# Mutating a nanobody against a stress-response A/B barrel protein

The target was a stress-response A/B barrel domain-containing protein from Dikarya.

Target sequence: MSILHIVMFQFKPSISTTQIHNICTNMLSLSQKCLHPESQQPYVKSYGGGKDTSPEGLQGGLTHAFISEFQSEEDRTYYLQRDPAHLAFVASLDGVVEQVRVMDFESGKF

Starting nanobody, numbered sequentially along the chain: QVQLVESGGGLVQVGGSLRLSCVVSGSEYSYTTMGWYRQAPGKRREMVADILYDGDADYAGSVKGRFTISRDNAKKTSYLQMNNVKPEDTGVYYCRLKGYLSYWGQGTQVTVSS

Predicted starting complex, target first:
């Protein structure tokens, strides 16, 4: 069973384009920096991320999106609760984010 | 909507003990780091202690060995046990939920008297 994990951000107006680029690069790097506690191997797959280009106007102010995948609920739990690379990344966003949306799903389950 | 409510503040004598509590409601931010901060009159708000979901804690040097942070994830509650308090511990104590967004409580006053 795999879980798709979507995170979307809007950054505060005071945050520069360069800083946003660095944050996005750091978010993408988690796929390599997050290591499984038993195997010490990467366990979070990234499908990339980037700045919104949708012309439909339905973003609700969100500007950047990222897609990751966990192979199990146990991997997701470790990522959220204990993974030091992930927790350090979250801490680095203090005062940076205006809005966030997170959705998790299993493909084809409605 | 996320709300953080502190309790347990008040007057305590030098060398005494006090236990602060912070209850989180409205959000499932139970996976995030919880923290306690304080602000003395005329000073910036400073970190006192942080605790990860699994119980790993970190402390400001000025409180190590005297304060203990803990959490009860089932109750979405953080505790700050303040022992051997000193006059410099006087201030407003704020709890914080540290995630992609940070949420703050309204604060609880702690006053250390001789």
């Amino acid at each position: 069973m795999s879980i798709l994990h979507i995170v979307m951000f809007q950054f505060k107006p005071s945050i520069s384009t360069t800083q946003i680029h660095n944050i996005c690069t750091n978010m993408l790097s988690l796929s390599q920096k997050c290591l499984h506690p038993e195997s010490q191997q990467p366990y979070v797959k990234s499908y990339g991320g980037g700045k919104d280009t949708s012309p439909e106007g339905l973003q609700g102010g969100l500007t950047h999106a990222f897609i990751s995948e966990f192979q199990s609920e146990e991997d997701r739990t470790y990522y959220l609760q204990r993974d030091p690379a992930h927790l350090a990344f979250v801490a680095s966003l203090d005062g940076v984010v205006e809005q966030v949306r997170v959705m998790d799903f299993e493909s084809g389950k409605f | 909507q996320v709300q953080l409510v502190e309790s347990g503040g008040g007057l305590v004598q030098v060398g005494g003990s006090l236990r602060l509590s912070c209850v989180v409601s409205g959000s499932e931010y139970s996976y995030t780091t919880m923290g306690w901060y304080r602000q003395a009159p005329g000073k910036r708000r400073e970190m006192v202690a942080d605790i990860l979901y699994d119980g790993d804690a970190d402390y400001a040097g000025s409180v190590k060995g005297r304060f203990t942070i803990s959490r009860d994830n089932a109750k979405k509650t953080s505790y700050l046990q303040m022992n051997n308090v000193k006059p410099e511990d006087t201030g407003v104590y704020y709890c914080r939920l540290k995630g992609y967004l940070s949420y703050w409580g309204q604060g609880t006053q702690v006053t250390v008297s001789s």

None of these binders was made or assayed, and every structure and outcome was computed.

## CDR3 and the hydrophobic patch

The first design combined S30G, L52Q and Y100W, and was predicted to bind more weakly than the starting nanobody, which remained the incumbent, or best design so far. In CDR3, the binder's Tyr100 had nestled among the target's Val7, Phe9, Val90, Leu93 and Val100, a hydrophobic patch formed by strands and a helix. Leu52 in CDR2 had rested on target Leu87, while Ser30 in CDR1 had no stable partner. The variant could not be placed reliably on the target, and no single mutation could be blamed.

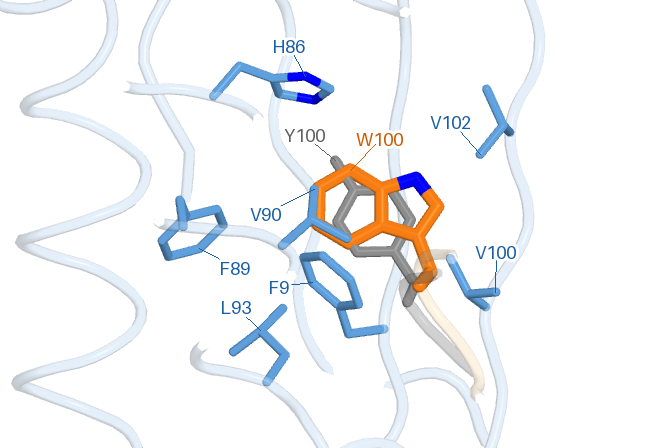
Y100W beside target Phe9, Val90 and Leu93, with the old side chain in gray, the new in orange and the target's residues in blue. Here and below, any dashes link polar atoms that lie close in one sampled model; a bond that most other predictions lack is treated as absent in the text.

Grafting D54E and Y100F onto the incumbent greatly loosened its predicted grip. Asp54 in CDR2 had formed a salt bridge with target Arg82. Glutamate kept the charge on a longer arm, and phenylalanine removed only the hydroxyl of binder Tyr100, yet no credible binding geometry emerged. Either seemingly conservative change might have been responsible, and both were discarded.

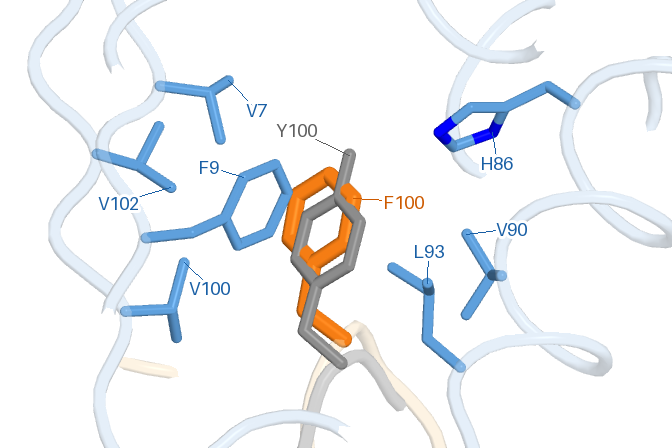
Y100F among target Val7, Phe9, Val90 and Leu93.

## CDR1 and CDR3 along the helical face

The Y31F design was modelled as neither stronger nor weaker than the incumbent. Like the tyrosine it replaced, Phe31 in CDR1 lay against target Leu80 and Gln81, suggesting that the ring supplied the packing and the hydroxyl added little. Tyr31 stayed.

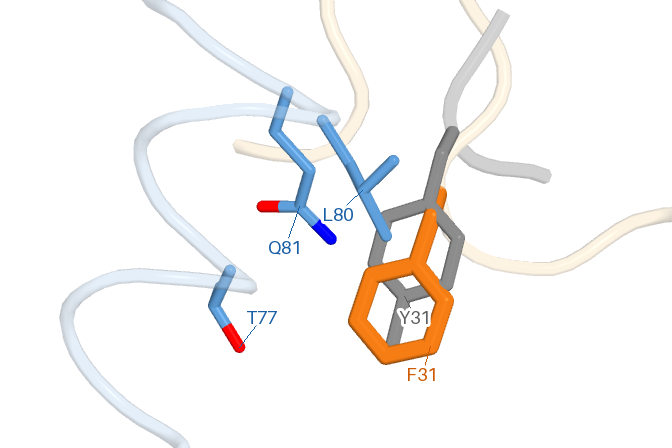
Y31F next to target Thr77, Leu80 and Gln81.

In terms of predicted binding, K98R in CDR3 was an improvement, and this design became the incumbent. Lys98 had only grazed target Val90, and Arg98 found no lasting contact. Elsewhere, binder Asp56 came to rest on target Arg82, while binder Ser102 lost its hydrogen bond to target Asp94. These shifts did not clearly explain the gain.

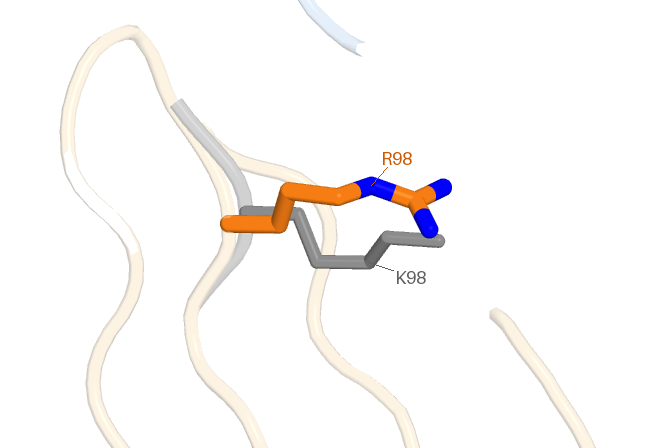
K98R, with no target residue near enough to be drawn.

Modelling suggested that Y53P together with Y100W hindered recognition of the target, so neither was kept. Tyr53 in CDR2 had leaned on target Gln81, and binder Tyr100 had occupied the hydrophobic patch. Proline restricted the backbone and tryptophan demanded more room, but without a dependable model of the complex their effects remained obscure.

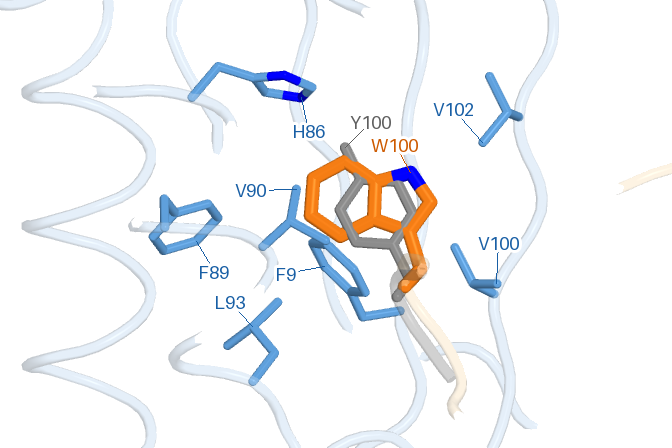
Y100W facing target Phe9, His86, Phe89 and Val90.

## CDR2 at the target's Arg82 and Leu87

Had L52E, D54E and D56T been made together, binding would probably have been compromised. Binder Glu52 only brushed target Leu87, a nonpolar partner better matched to the original leucine. The binder's Asp54 and Asp56 had both formed salt bridges with target Arg82; Glu54 kept the packing without the bridge, and Thr56 lost steady contact. Any of these losses could have contributed, and the incumbent stood.

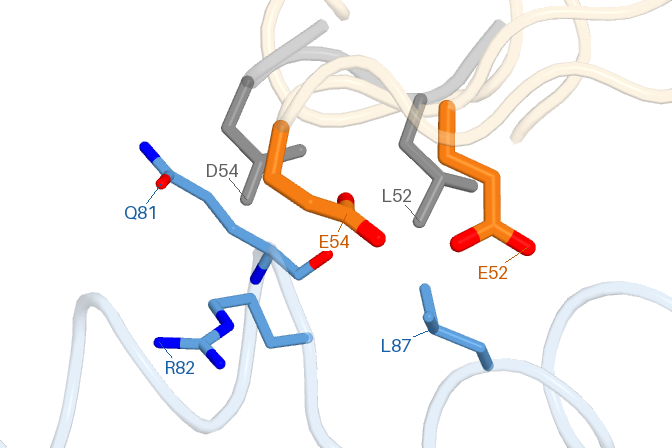
D54E and L52E near target Gln81, Arg82 and Leu87.

## CDR3 between helix and strand

Versus the incumbent, the design carrying R96K and Y100W was predicted to be the stronger binder, and both mutations were carried forward. Binder Lys96 preserved the salt bridge that arginine had made with target Asp94. Trp100 kept tyrosine's partners and also reached target Met27, His86 and Phe89. Nearby, binder Arg98 settled on target Ala91, and Ser102 regained its hydrogen bond to target Asp94.

The larger indole ring plausibly filled the patch more completely, although its effect was not isolated from that of R96K. Y100W had also appeared in two losing designs, so its value apparently depended on the mutations accompanying it.

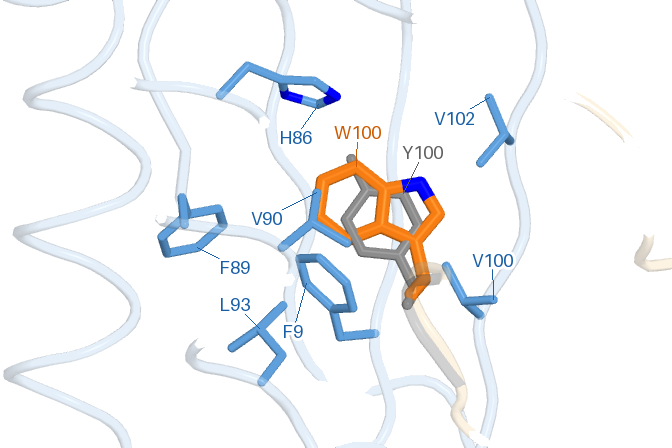
Y100W amid target Phe9, His86, Phe89, Leu93 and Val100.

Putting the reversions R98K and W100Y into the new incumbent weakened its computed hold, and they were dropped. Binder Lys98 lacked arginine's contact with target Ala91, and Tyr100 no longer reached target Met27, His86 or Phe89. This fitted the idea that broader CDR3 packing helped, without showing which position mattered more.

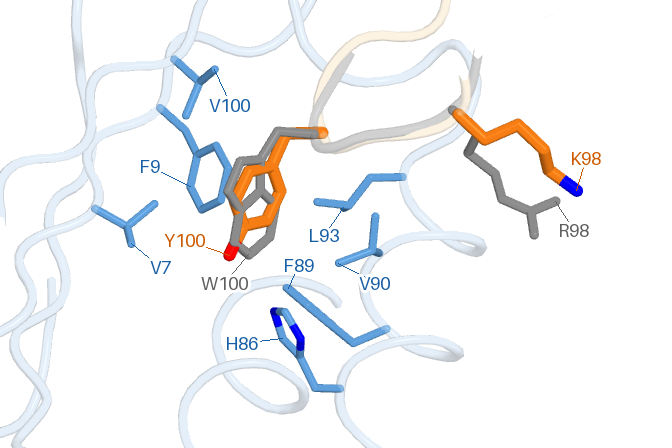
W100Y and R98K with target Phe9, His86, Phe89 and Val90.

The next design added G99S and L101H to the incumbent and was a far weaker binder in the prediction. Binder Gly99 had skimmed target Val90, while Leu101 had sat against target Val97 and Val100. No convincing arrangement was found for the variant. A polar histidine might have suited those valines poorly, or serine might have constrained the loop; neither was retained.

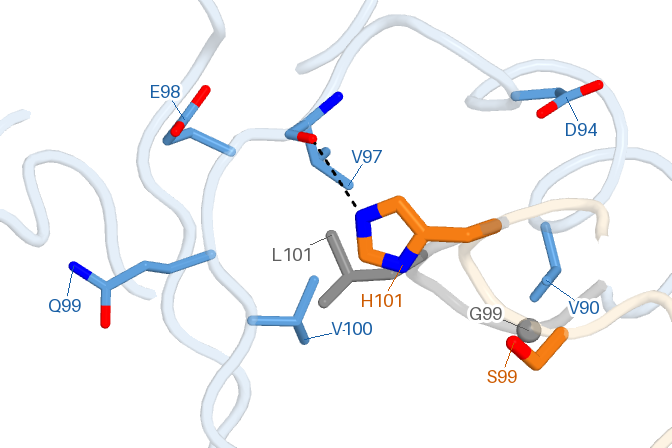
L101H and G99S near target Val90, Val97 and Val100.

## CDR2 and its neighbours around the target's Gln81 and Arg82

For modelled binding, D56V with D58N was a step forward, and the pair joined the incumbent. Binder Val56 replaced a salt bridge to target Arg82 with packing on the same residue, while position 58 had no persistent contact before or after. Exposed salt bridges often contribute little because water competes for the charges, so nonpolar contact may have served better. An indirect effect of D58N was also possible.

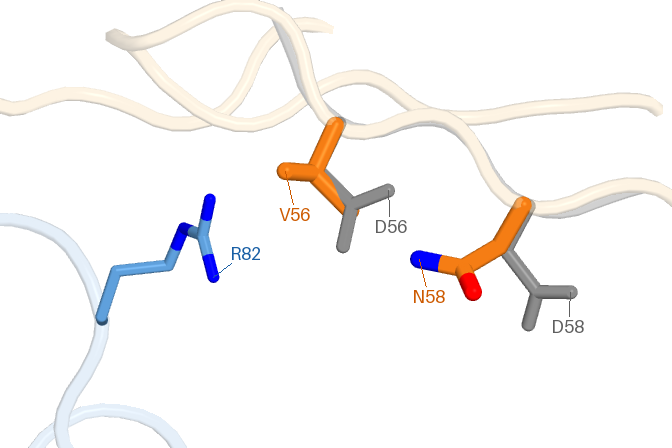
D56V and D58N shown with target Arg82.

The calculations suggested that S30T, Y53P and G99S together had little effect on recognition, and the incumbent was kept. Binder Thr30 gained a glancing contact with target Gln81, Pro53 kept tyrosine's contact with Gln81 and added target Leu87, and Ser99 touched target Val90 as lightly as glycine had. Binder Arg98 also reached target Asp94.

In exchange, binder Leu52 left target Leu87, Asp54 lost its bridge to target Arg82, and Trp100 drew away from target Val7. Gains and losses may have cancelled. The tolerance of Ser99 here made L101H the likelier cause of their earlier joint setback.

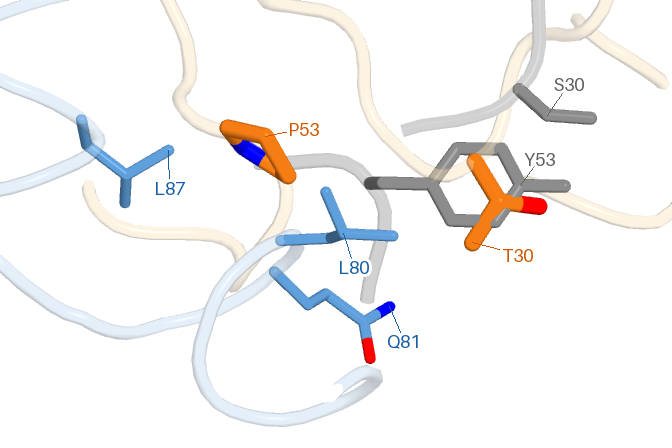
Y53P and S30T beside target Leu80, Gln81 and Leu87.

If Y31R, D54E and L101Y had been introduced, binding would have been expected to suffer severely. They altered the binder's ring on target Leu80 and Gln81, its salt bridge to target Arg82, and its leucine on target Val97 and Val100. With separate parts of the interface changed and no trustworthy complex, the cause could not be located. All were set aside.

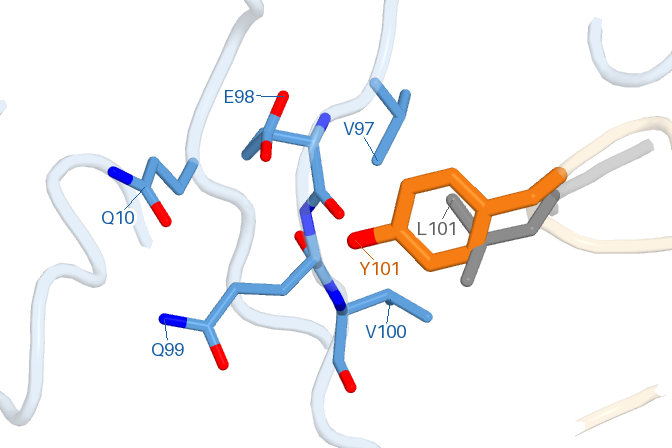
L101Y laid onto the earlier design's pose, near target Val97, Glu98, Gln99 and Val100.

Compared with the incumbent, the L52W and D54R design was computed to be much the weaker binder, and it too was dropped. Binder Leu52 had packed against target Leu87, and Asp54 had paired with target Arg82. Tryptophan might have crowded the first site and a positive charge been repelled at the second, but the variant's placement was too uncertain to confirm either idea.

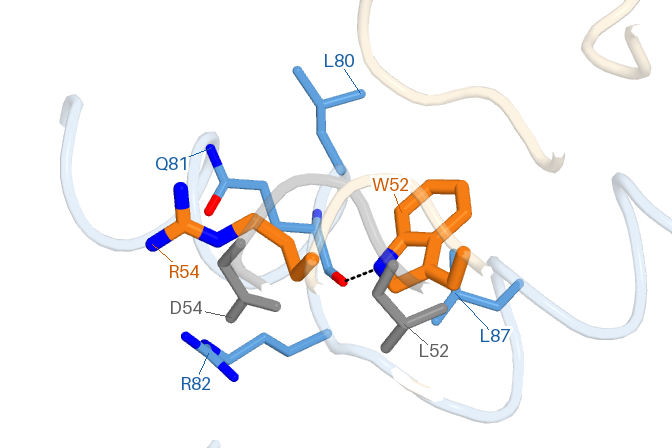
L52W and D54R with target Leu80, Gln81, Arg82 and Leu87.

Grafting D54H alone onto the incumbent loosened its modelled grip. Binder His54 lay against target Arg82 and hydrogen-bonded to the backbone of target Gln81, but the salt bridge was gone, and binder Trp100 lost touch with target His86. In this setting the new contacts apparently did not repay the losses, and Asp54 stayed.

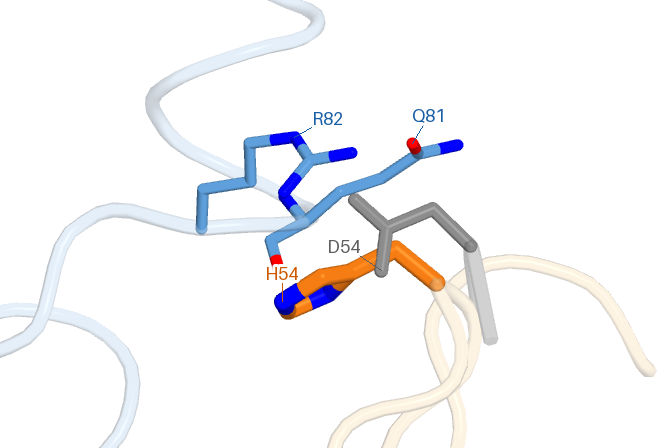
D54H beside target Gln81 and Arg82.

A design with T32V, Y53P and D54H was built from the incumbent, was predicted to bind more strongly, and replaced it. Binder position 32 made no steady contact as either threonine or valine. Pro53 kept the contact with target Gln81 and took over target Leu87 from binder Leu52. His54 again traded the salt bridge for packing on target Arg82 and a hydrogen bond to the Gln81 backbone. Binder Ser30 gained a backbone hydrogen bond to target Gln81, and Arg98 met target Asp94.

Proline may have shaped CDR2 so that histidine became useful, which would explain why D54H had fared worse alone. However, Val32 could also have acted indirectly, so the credit belonged to the combination.

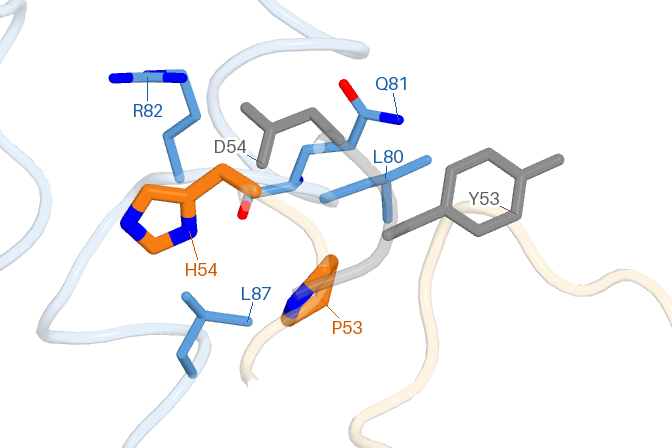
D54H and Y53P against target Leu80, Gln81, Arg82 and Leu87.

In predicted binding, Y31L, P53T and L101Y together were a large step backward. Binder Tyr31 had covered target Leu80 and Gln81, Pro53 had spanned target Gln81 and Leu87, and Leu101 had met target Val97 and Val100. The variant gave no reliable pose to inspect. Every design that replaced Leu101 had fared far worse, suggesting a preference for leucine there, although it was never changed alone.

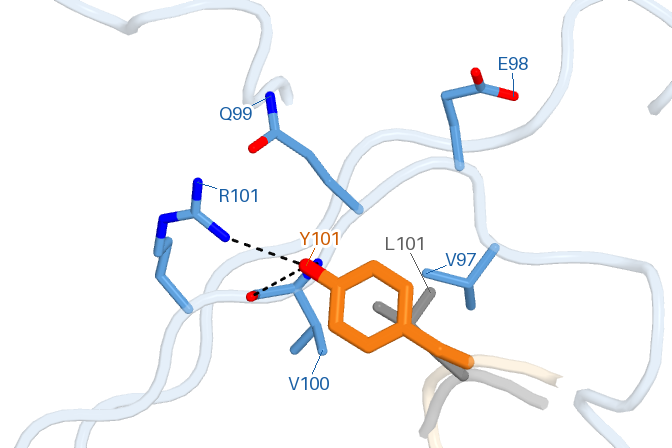
L101Y alongside target Val97, Gln99, Val100 and Arg101.

## The whole interface

The best design overall carried T32V, Y53P, D54H, D56V, D58N, R96K, K98R and Y100W. It was predicted to bind far better than the starting nanobody, with a confidently modelled interface.

Final sequence: QVQLVESGGGLVQVGGSLRLSCVVSGSEYSYVTMGWYRQAPGKRREMVADILPHGVANYAGSVKGRFTISRDNAKKTSYLQMNNVKPEDTGVYYCKLRGWLSYWGQGTQVTVSS

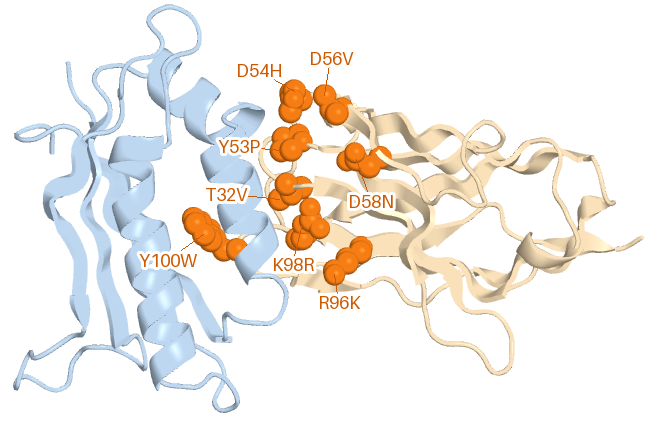
The final complex, with the target in pale blue, the binder in pale orange and side chains that differ from the start as orange spheres.

The predictions favored a hydrophobic anchor in CDR3: a large aromatic Trp100 in the patch around target Phe9, Phe89 and Leu93, and an aliphatic Leu101 against target Val97 and Val100. Beside it, the binder's positive Lys96 and hydrogen-bonding Ser102 engaged target Asp94, while the long Arg98 lay over target Ala91 and Asp94.

In CDR1, either tyrosine or phenylalanine at position 31 suited target Leu80 and Gln81, and Ser30 added a backbone hydrogen bond. In CDR2, the predictions favored compact Pro53 with hydrogen-bonding His54, in the company of Val32, and neutral residues at binder positions 56 and 58.

They disfavored designs with histidine or tyrosine at binder position 101, a nonaromatic residue at 31, a polar or bulky replacement at 52, or glutamate or arginine at 54, though all of that evidence came from combined mutations. D54H alone was also disfavored, so neighbouring loop positions were best judged together.